The target is the Ubiquitin Mut7-C domain-containing protein from Desulfovibrionaceae.

Target sequence: MSSVIHLRAFMDLADTFRKKNWSNPKEVEVQGEITGLELLALLGLPEEMVEVIFVNGKAFTPPLAVLTGGDRVALAPPGVPGPYRVLLGFKKMEG

Starting binder sequence: SDYAGYSKAELRAVVRRSQRRAAALMKRMKRGSPAERRRIERELRRNFDRAAKILAANLSPSDEALRREARNARKFEQFMIDVYRFFYLQ

Structure prediction before any mutation:
């Protein structure tokens, strides 16, 4: 059972990863199940920098995202326009 | 070019149609083999490139707000493709 997620950062968050000298995607060790907010705290990322967390292709807000080792996880910043929010499933986010 | 002659309302319809086609292609990716998912990526790119060609043929430099929207659209199209690649082409 994996304890590591595969974390991808998009748009301005990719720049943030680069400035921190982090790989992108990055392997991140997680303990059991954690929320998206716990992930952001683990990474030291302010909550306002991340609007959406994708877990295995499904979009969530950070408080409602739940992830565990083995997951593919992606972070997206605020500012995605309405049409692309629909296409990416933001309008159907669980929560 | 052959893509000229669109009104602003028609350009908006082109964009909406492009987005509906993209949505249909993304629904198909969940069921696809690796080869089919690569083909869907190519179809997504062509779909967006076609819309971009139509916009480019019909927007003048004086249409500053619409040109900015078109540039933003390209950025978010690439973002959507990159999300698709990360979850479905790995």
């Amino acid at each position: 059972m994996s304890s590591v997620i595969h974390l991808r950062a998009f748009m301005d968050l990719a720049d943030t990863f680069r400035k921190k000298n982090w790989s992108n995607p990055k392997e991140v060790e997680v303990q059991g199940e954690i929320t998206g907010l716990e992930l952001l705290a683990l990474l030291g990322l302010p909550e306002e920098m991340v609007e959406v967390i994708f877990v295995n292709g499904k979009a969530f807000t950070p408080p409602l995202a739940v992830l565990t080792g083995g997951d593919r996880v992606a972070l997206a910043p605020p500012g995605v326009p309405g049409p692309y929010r629909v296409l990416l499933g933001f309008k159907k986010m669980e929560g | 070019s052959d893509y000229a002659g669109y009104s602003k309302a028609e350009l908006r319809a082109v964009v909406r149609r492009s987005q509906r086609r993209a949505a249909a292609l993304m629904k198909r990716m969940k069921r696809g083999s690796p080869a089919e998912r690569r083909r869907i990526e190519r179809e997504l790119r062509r779909n967006f490139d076609r819309a971009a060609k139509i916009l480019a043929a019909n927007l003048s430099p004086s249409d500053e707000a619409l040109r900015r929207e078109a540039r933003n659209a390209r950025k978010f199209e690439q973002f959507m493709i990159d999300v698709y690649r990360f979850f479905y082409l790995q």

Every structure here, and every gain, loss or tie, is computed rather than measured.

The first mutant combines D82Y and F86W in binder helix 4. Per the model, the pair probably impairs recognition of the target severely. In the starting design, D82 lies against target F10, while F86 contacts target R8, P25, R72 and A74 and forms a backbone hydrogen bond to R72. The mutant cannot be placed reliably on the target. The larger rings may crowd this patch, but neither can be blamed alone. The starting design remains the running best.

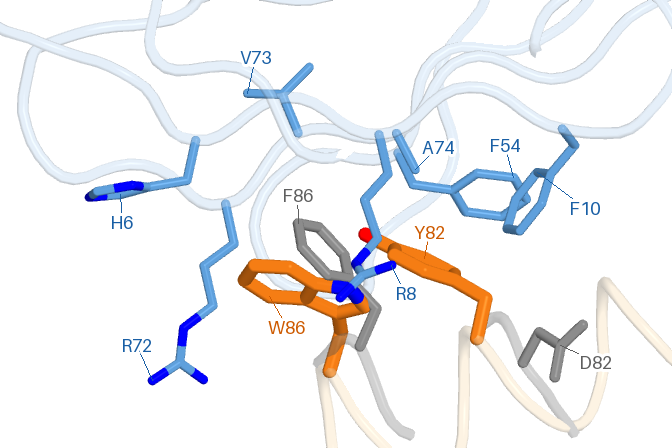
D82Y and F86W, with old side chains in gray, new ones in orange and target residues, including R8, F10 and R72, in blue. Throughout, dashed lines are the polar contacts of just the one model drawn; only those that persist from model to model count as bonds in the text.

Predicted binding after A73S, in helix 4, is stronger. Alanine and serine both only graze target Y84, but the pose shifts: binder L11 and R12 reach target M93, binder V15 meets target L87, and binder Q19 leaves target P83. The benefit may come from this repositioning of helix 1. A73S joins the running best.

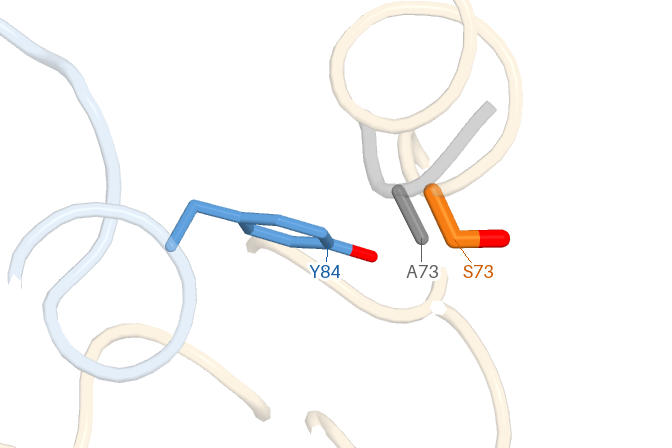
A73S beside target Y84.

Swap in M80K, in helix 4, and the binder is expected to end up much weaker. M80 sits against target Y84, L87 and L88, whereas the lysine mutant has no dependable pose. Burying a charge among these hydrophobic side chains is probably costly. M80 stays.

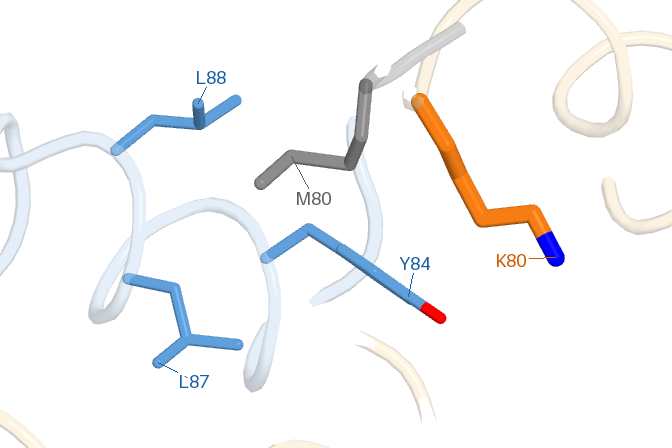
M80K with target Y84, L87 and L88.

Per the model, F76R with F86W, both in helix 4, probably harms recognition badly. R76 keeps target P81 and Y84 but loses M11. W86 trades packing against target V73 and A74 for contact with L7 and a hydrogen bond to the V73 backbone. Elsewhere, binder L59 loses target P83, binder F79 loses target A76, and the salt bridge from binder D63 to target K91 breaks. Lost packing may outweigh the new hydrogen bond, though each mutation's share is unknown. Neither is kept.

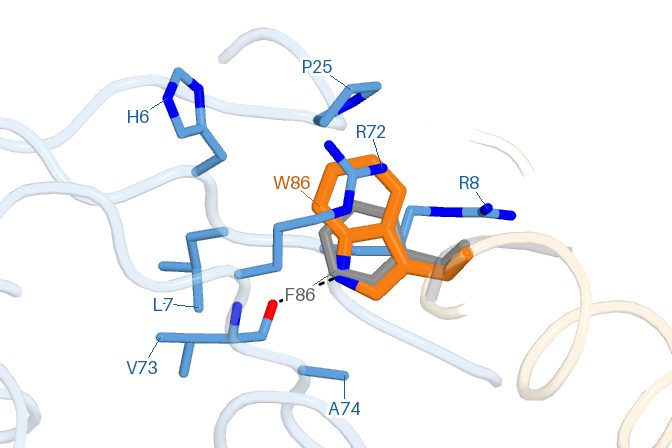
F86W among target H6, L7, R8, P25, R72, V73 and A74.

Computed binding after M80W is far weaker. Where methionine fits against target Y84, L87 and L88, tryptophan leaves the binder without a reliable placement. Hydrophobicity alone seems insufficient here, and the rigid indole is probably too large. M80 again stays.

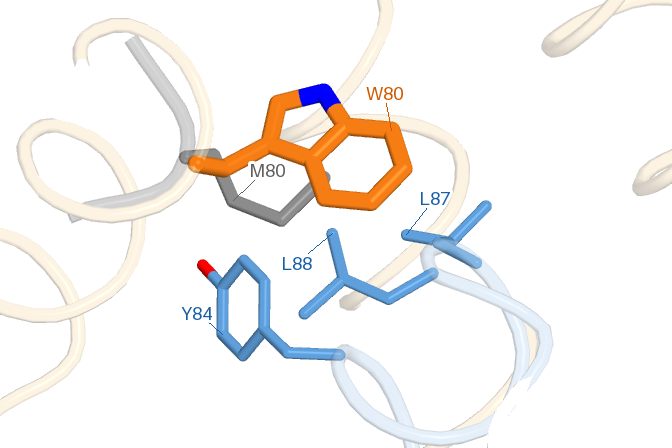
M80W with target Y84, L87 and L88.

Swap in K8R in helix 1 and D63P in helix 3, and the prediction is a stronger binder. K8 only brushes target M93 and G95, while R8 rests against G95 and hydrogen-bonds to the target E94 backbone. P63 gives up the salt bridge to target K91 and makes no lasting contact. Binder V15 gains target V86, binder E69 gains target P83, and binder L59 moves from target P83 to M93. Arginine's reach or a proline-induced adjustment could be responsible. Both enter the running best.

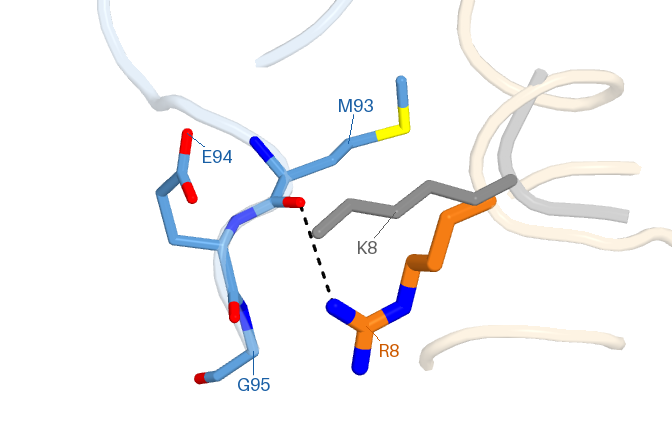
K8R with target M93, E94 and G95.

Per the model, F76Y with F87R, in helix 4, probably impairs recognition. Y76 retains target M11, P81 and Y84. F87 covers target F54, N56, G57, R72 and A74, but R87 lies against only G57, hydrogen-bonding to the backbones of target G57 and L88. Lost aromatic packing is the likelier cause, despite a new salt bridge from binder K75 to target D12. Both mutations are dropped.

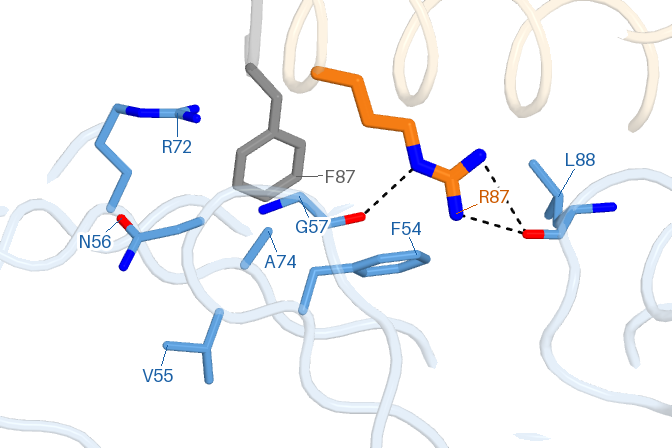
F87R near target F54, N56, G57, R72, A74 and L88.

Modelled binding after R8M and L11F, in helix 1, is weaker. M8 touches target M93 and E94, but its side chain cannot donate arginine's hydrogen bond to the E94 backbone. F11 meets target M93 as leucine does, and binder F86 loses target H6. The missing hydrogen bond may matter, although the larger ring could also contribute. The running best is unchanged.

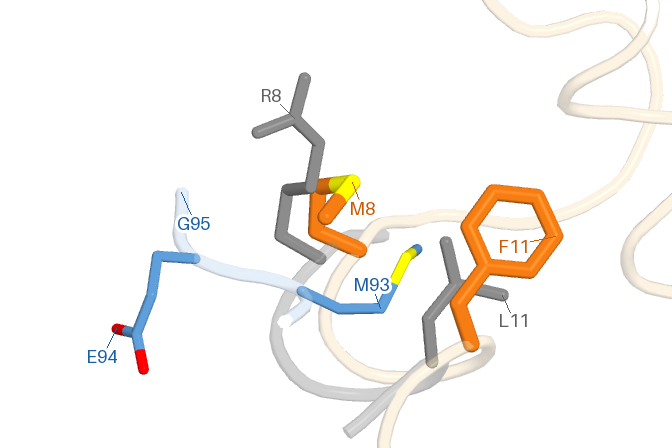
R8M and L11F with target M93, E94 and G95.

Swap in F87R alone and the binder is predicted to end up weaker. Arginine again exchanges the broad contact around target F54 and A74 for hydrogen bonds to the G57 and L88 backbones. Binder F86 gains target F10, F54 and G57 but leaves H6 and P25. F87R is therefore unfavorable even without F76Y, suggesting that polar bonds do not replace the ring's packing. F87 stays.

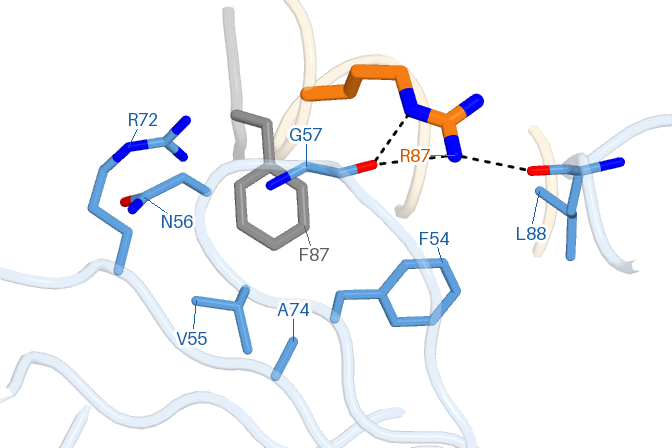
F87R with target F54, N56, G57, R72, A74 and L88.

Per the model, M80L probably leaves recognition intact. Leucine reaches target Y84, L87 and L88, just as methionine does. Set beside the lysine and tryptophan results, this suggests a site suited to a medium-sized, nonpolar side chain. With no clear gain, the running best keeps M80.

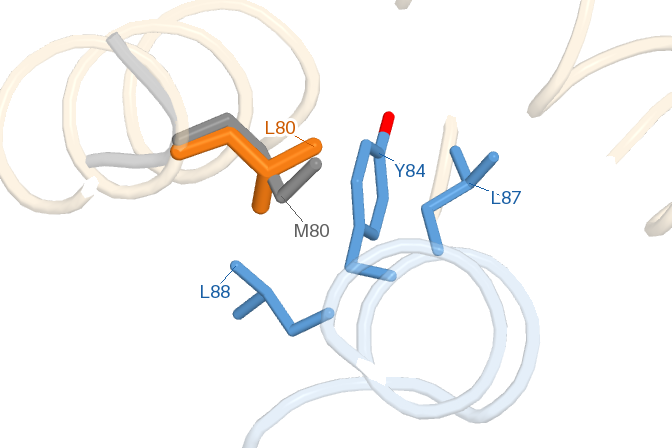
M80L with target Y84, L87 and L88.

Predicted binding after V15Y, in helix 1, is weaker. Valine contacts target V86 and L87, while tyrosine keeps V86 and exchanges L87 for M93. The long ring may overshoot a spot that compact valine fills well. V15 is retained.

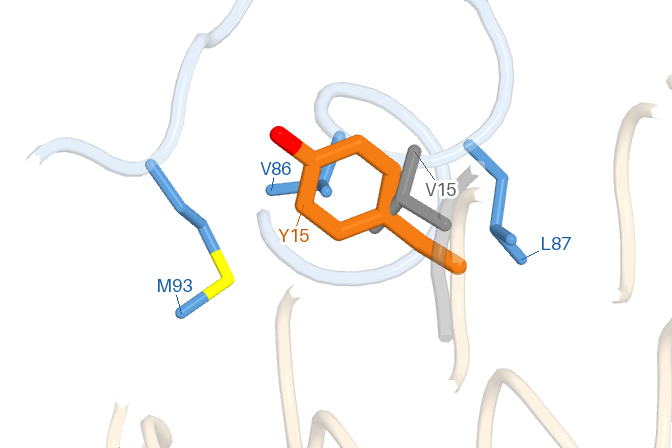
V15Y with target V86, L87 and M93.

Swap in L11K and S18Q, in helix 1, and the modelled binder ends up far weaker. L11 rests on target M93, but K11 only skims M93 and G95. Q18 makes fuller contact with target L87 than serine does, yet binder V15 loses L87, binder Q19 loses its hydrogen bond to the L87 backbone, and binder L59 loses target M93. A charge at position 11 may disrupt the packing around M93, though glutamine could also displace its neighbors. Neither is carried forward.

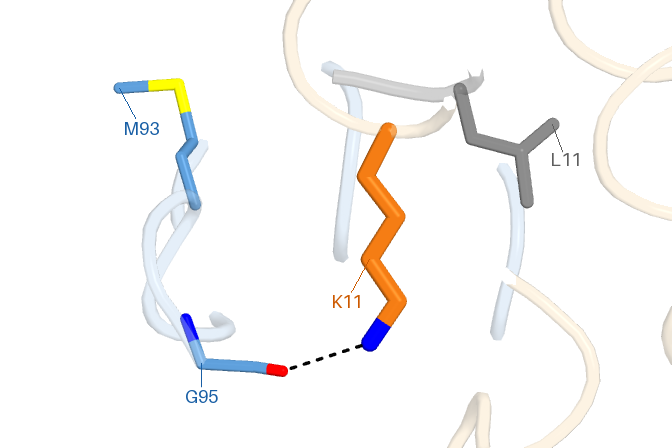
L11K with target M93 and G95.

Per the model, E69I in helix 3 probably makes little difference to recognition. Isoleucine keeps glutamate's contacts with target P81 and P83 and adds Y84. The charge appears dispensable, and the added nonpolar contact brings no evident benefit. E69 stays.

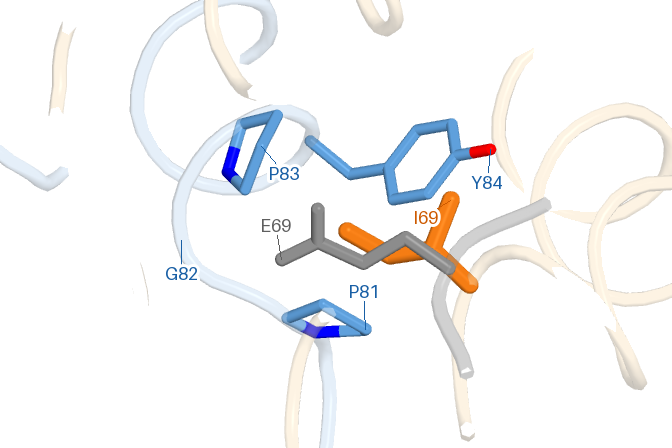
E69I with target P81, G82, P83 and Y84.

Computed binding after A70L, in helix 3, is stronger. Alanine has no consistent target contact, and leucine only just reaches target Y84. Binder F76 gains target V80, while binder F86 loses target H6. Leucine may subtly reseat the neighboring helix, but the contacts do not clearly explain the gain. A70L joins the running best.

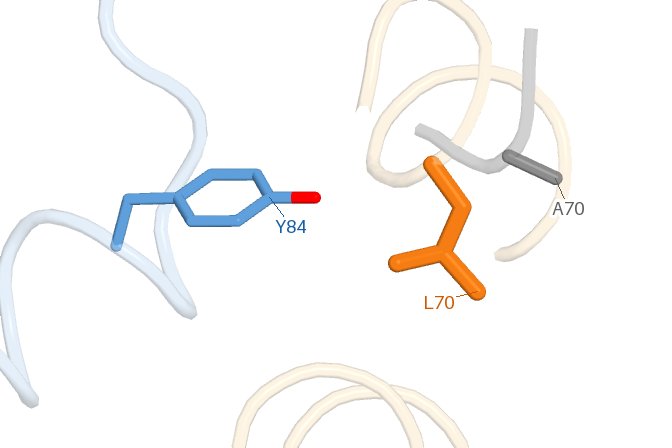
A70L beside target Y84.

Swap in S18N, in helix 1, and the mutant is expected to bind much like the running best. Asparagine settles against target L87, which serine hardly reaches. This tolerance hints that L11K drove the earlier paired loss, although asparagine is shorter than glutamine and cannot decide the matter. S18 stays.

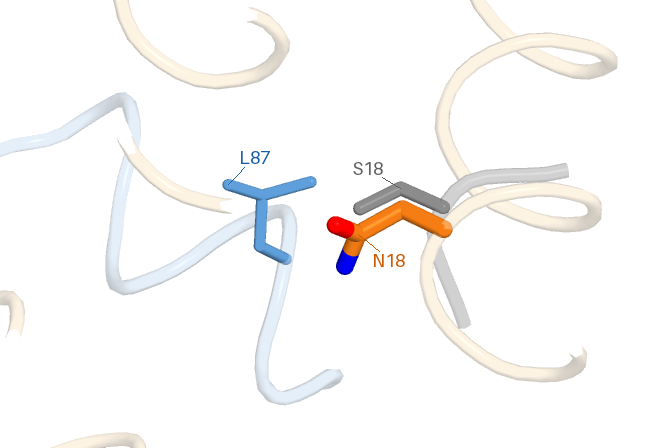
S18N beside target L87.

Per the model, A52Y in helix 2 with S73K in helix 4 probably impairs recognition severely. A52 already contacts target Y84, and tyrosine adds P83. K73 forms a backbone hydrogen bond to target Y84, which serine only grazes, while binder K75 loses target M11. Larger side chains may crowd Y84 despite the added contacts, but their separate effects are unknown. Both are dropped.

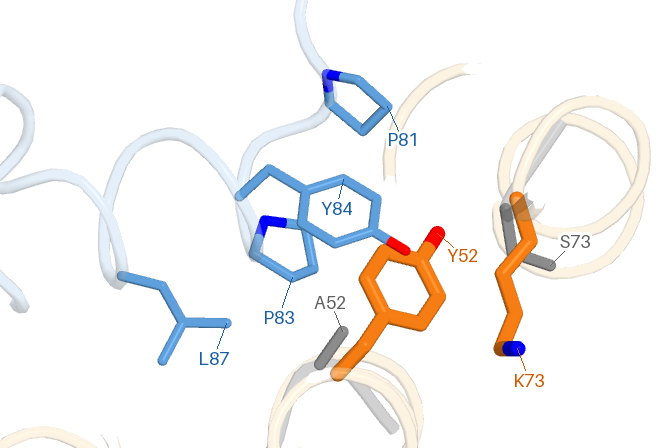
A52Y and S73K with target P81, P83, Y84 and L87.

Predicted binding after F86D, in helix 4, is far weaker. F86 spans target R8, P25, R72, V73 and A74, with a backbone hydrogen bond to R72. Aspartate retains only R8, forming a salt bridge, and binder K75 loses target M11. The charge pair seems a poor substitute for a broadly packed ring. F86 stays.

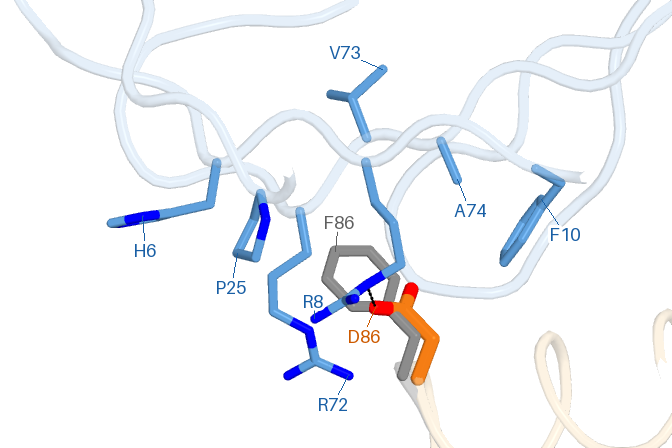
F86D among target R8, P25, R72, V73 and A74.

Swap in L55F, in helix 2, and the prediction is a much weaker binder. Leucine contacts target P83, V86 and L87. Phenylalanine exchanges L87 for M93, and binder V15 also loses target L87. As with V15Y, extra bulk appears to disturb the fit around that target leucine. L55 stays.

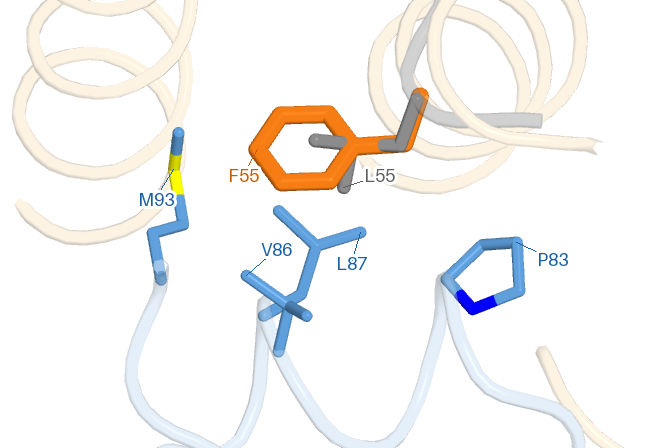
L55F with target P83, V86, L87 and M93.

The overall best design carries K8R, D63P, A70L and A73S. It has a confidently modelled interface and is predicted to bind far better than the starting design.

Final binder sequence: SDYAGYSRAELRAVVRRSQRRAAALMKRMKRGSPAERRRIERELRRNFDRAAKILAANLSPSPEALRRELRNSRKFEQFMIDVYRFFYLQ

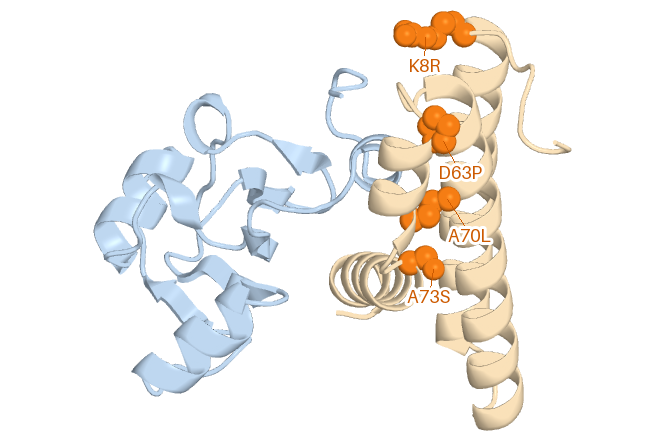
The final complex, with the target in pale blue, the binder in pale orange and the side chains that differ from the start as orange spheres.

The predictions favor a largely hydrophobic interface centered on binder helix 4. Phenylalanine is preferred at position 86, against target R8, P25 and R72 through A74, and at 87, against the patch around target F54. Position 80 suits methionine or leucine, facing target Y84, L87 and L88. Binder F76, F79 and V83 extend the packing across target F10, M11 and V80, although none is tested alone.

Beside this core, the predictions favor aliphatic binder V15 and L55 against target L87. Paired mutations support, less firmly, leucine at 11 against target M93, arginine at 8 near target E94, proline at 63 and a small residue at 52. Binder S73 and L70 help despite little direct contact, while positions 18 and 69 tolerate the single changes tried.

The predictions disfavor charged replacements at binder positions 80, 86 and 87, and bulky aromatic rings at 15, 55 and 80. In these mutants, a new hydrogen bond or salt bridge does not make up for losing a well-seated phenylalanine.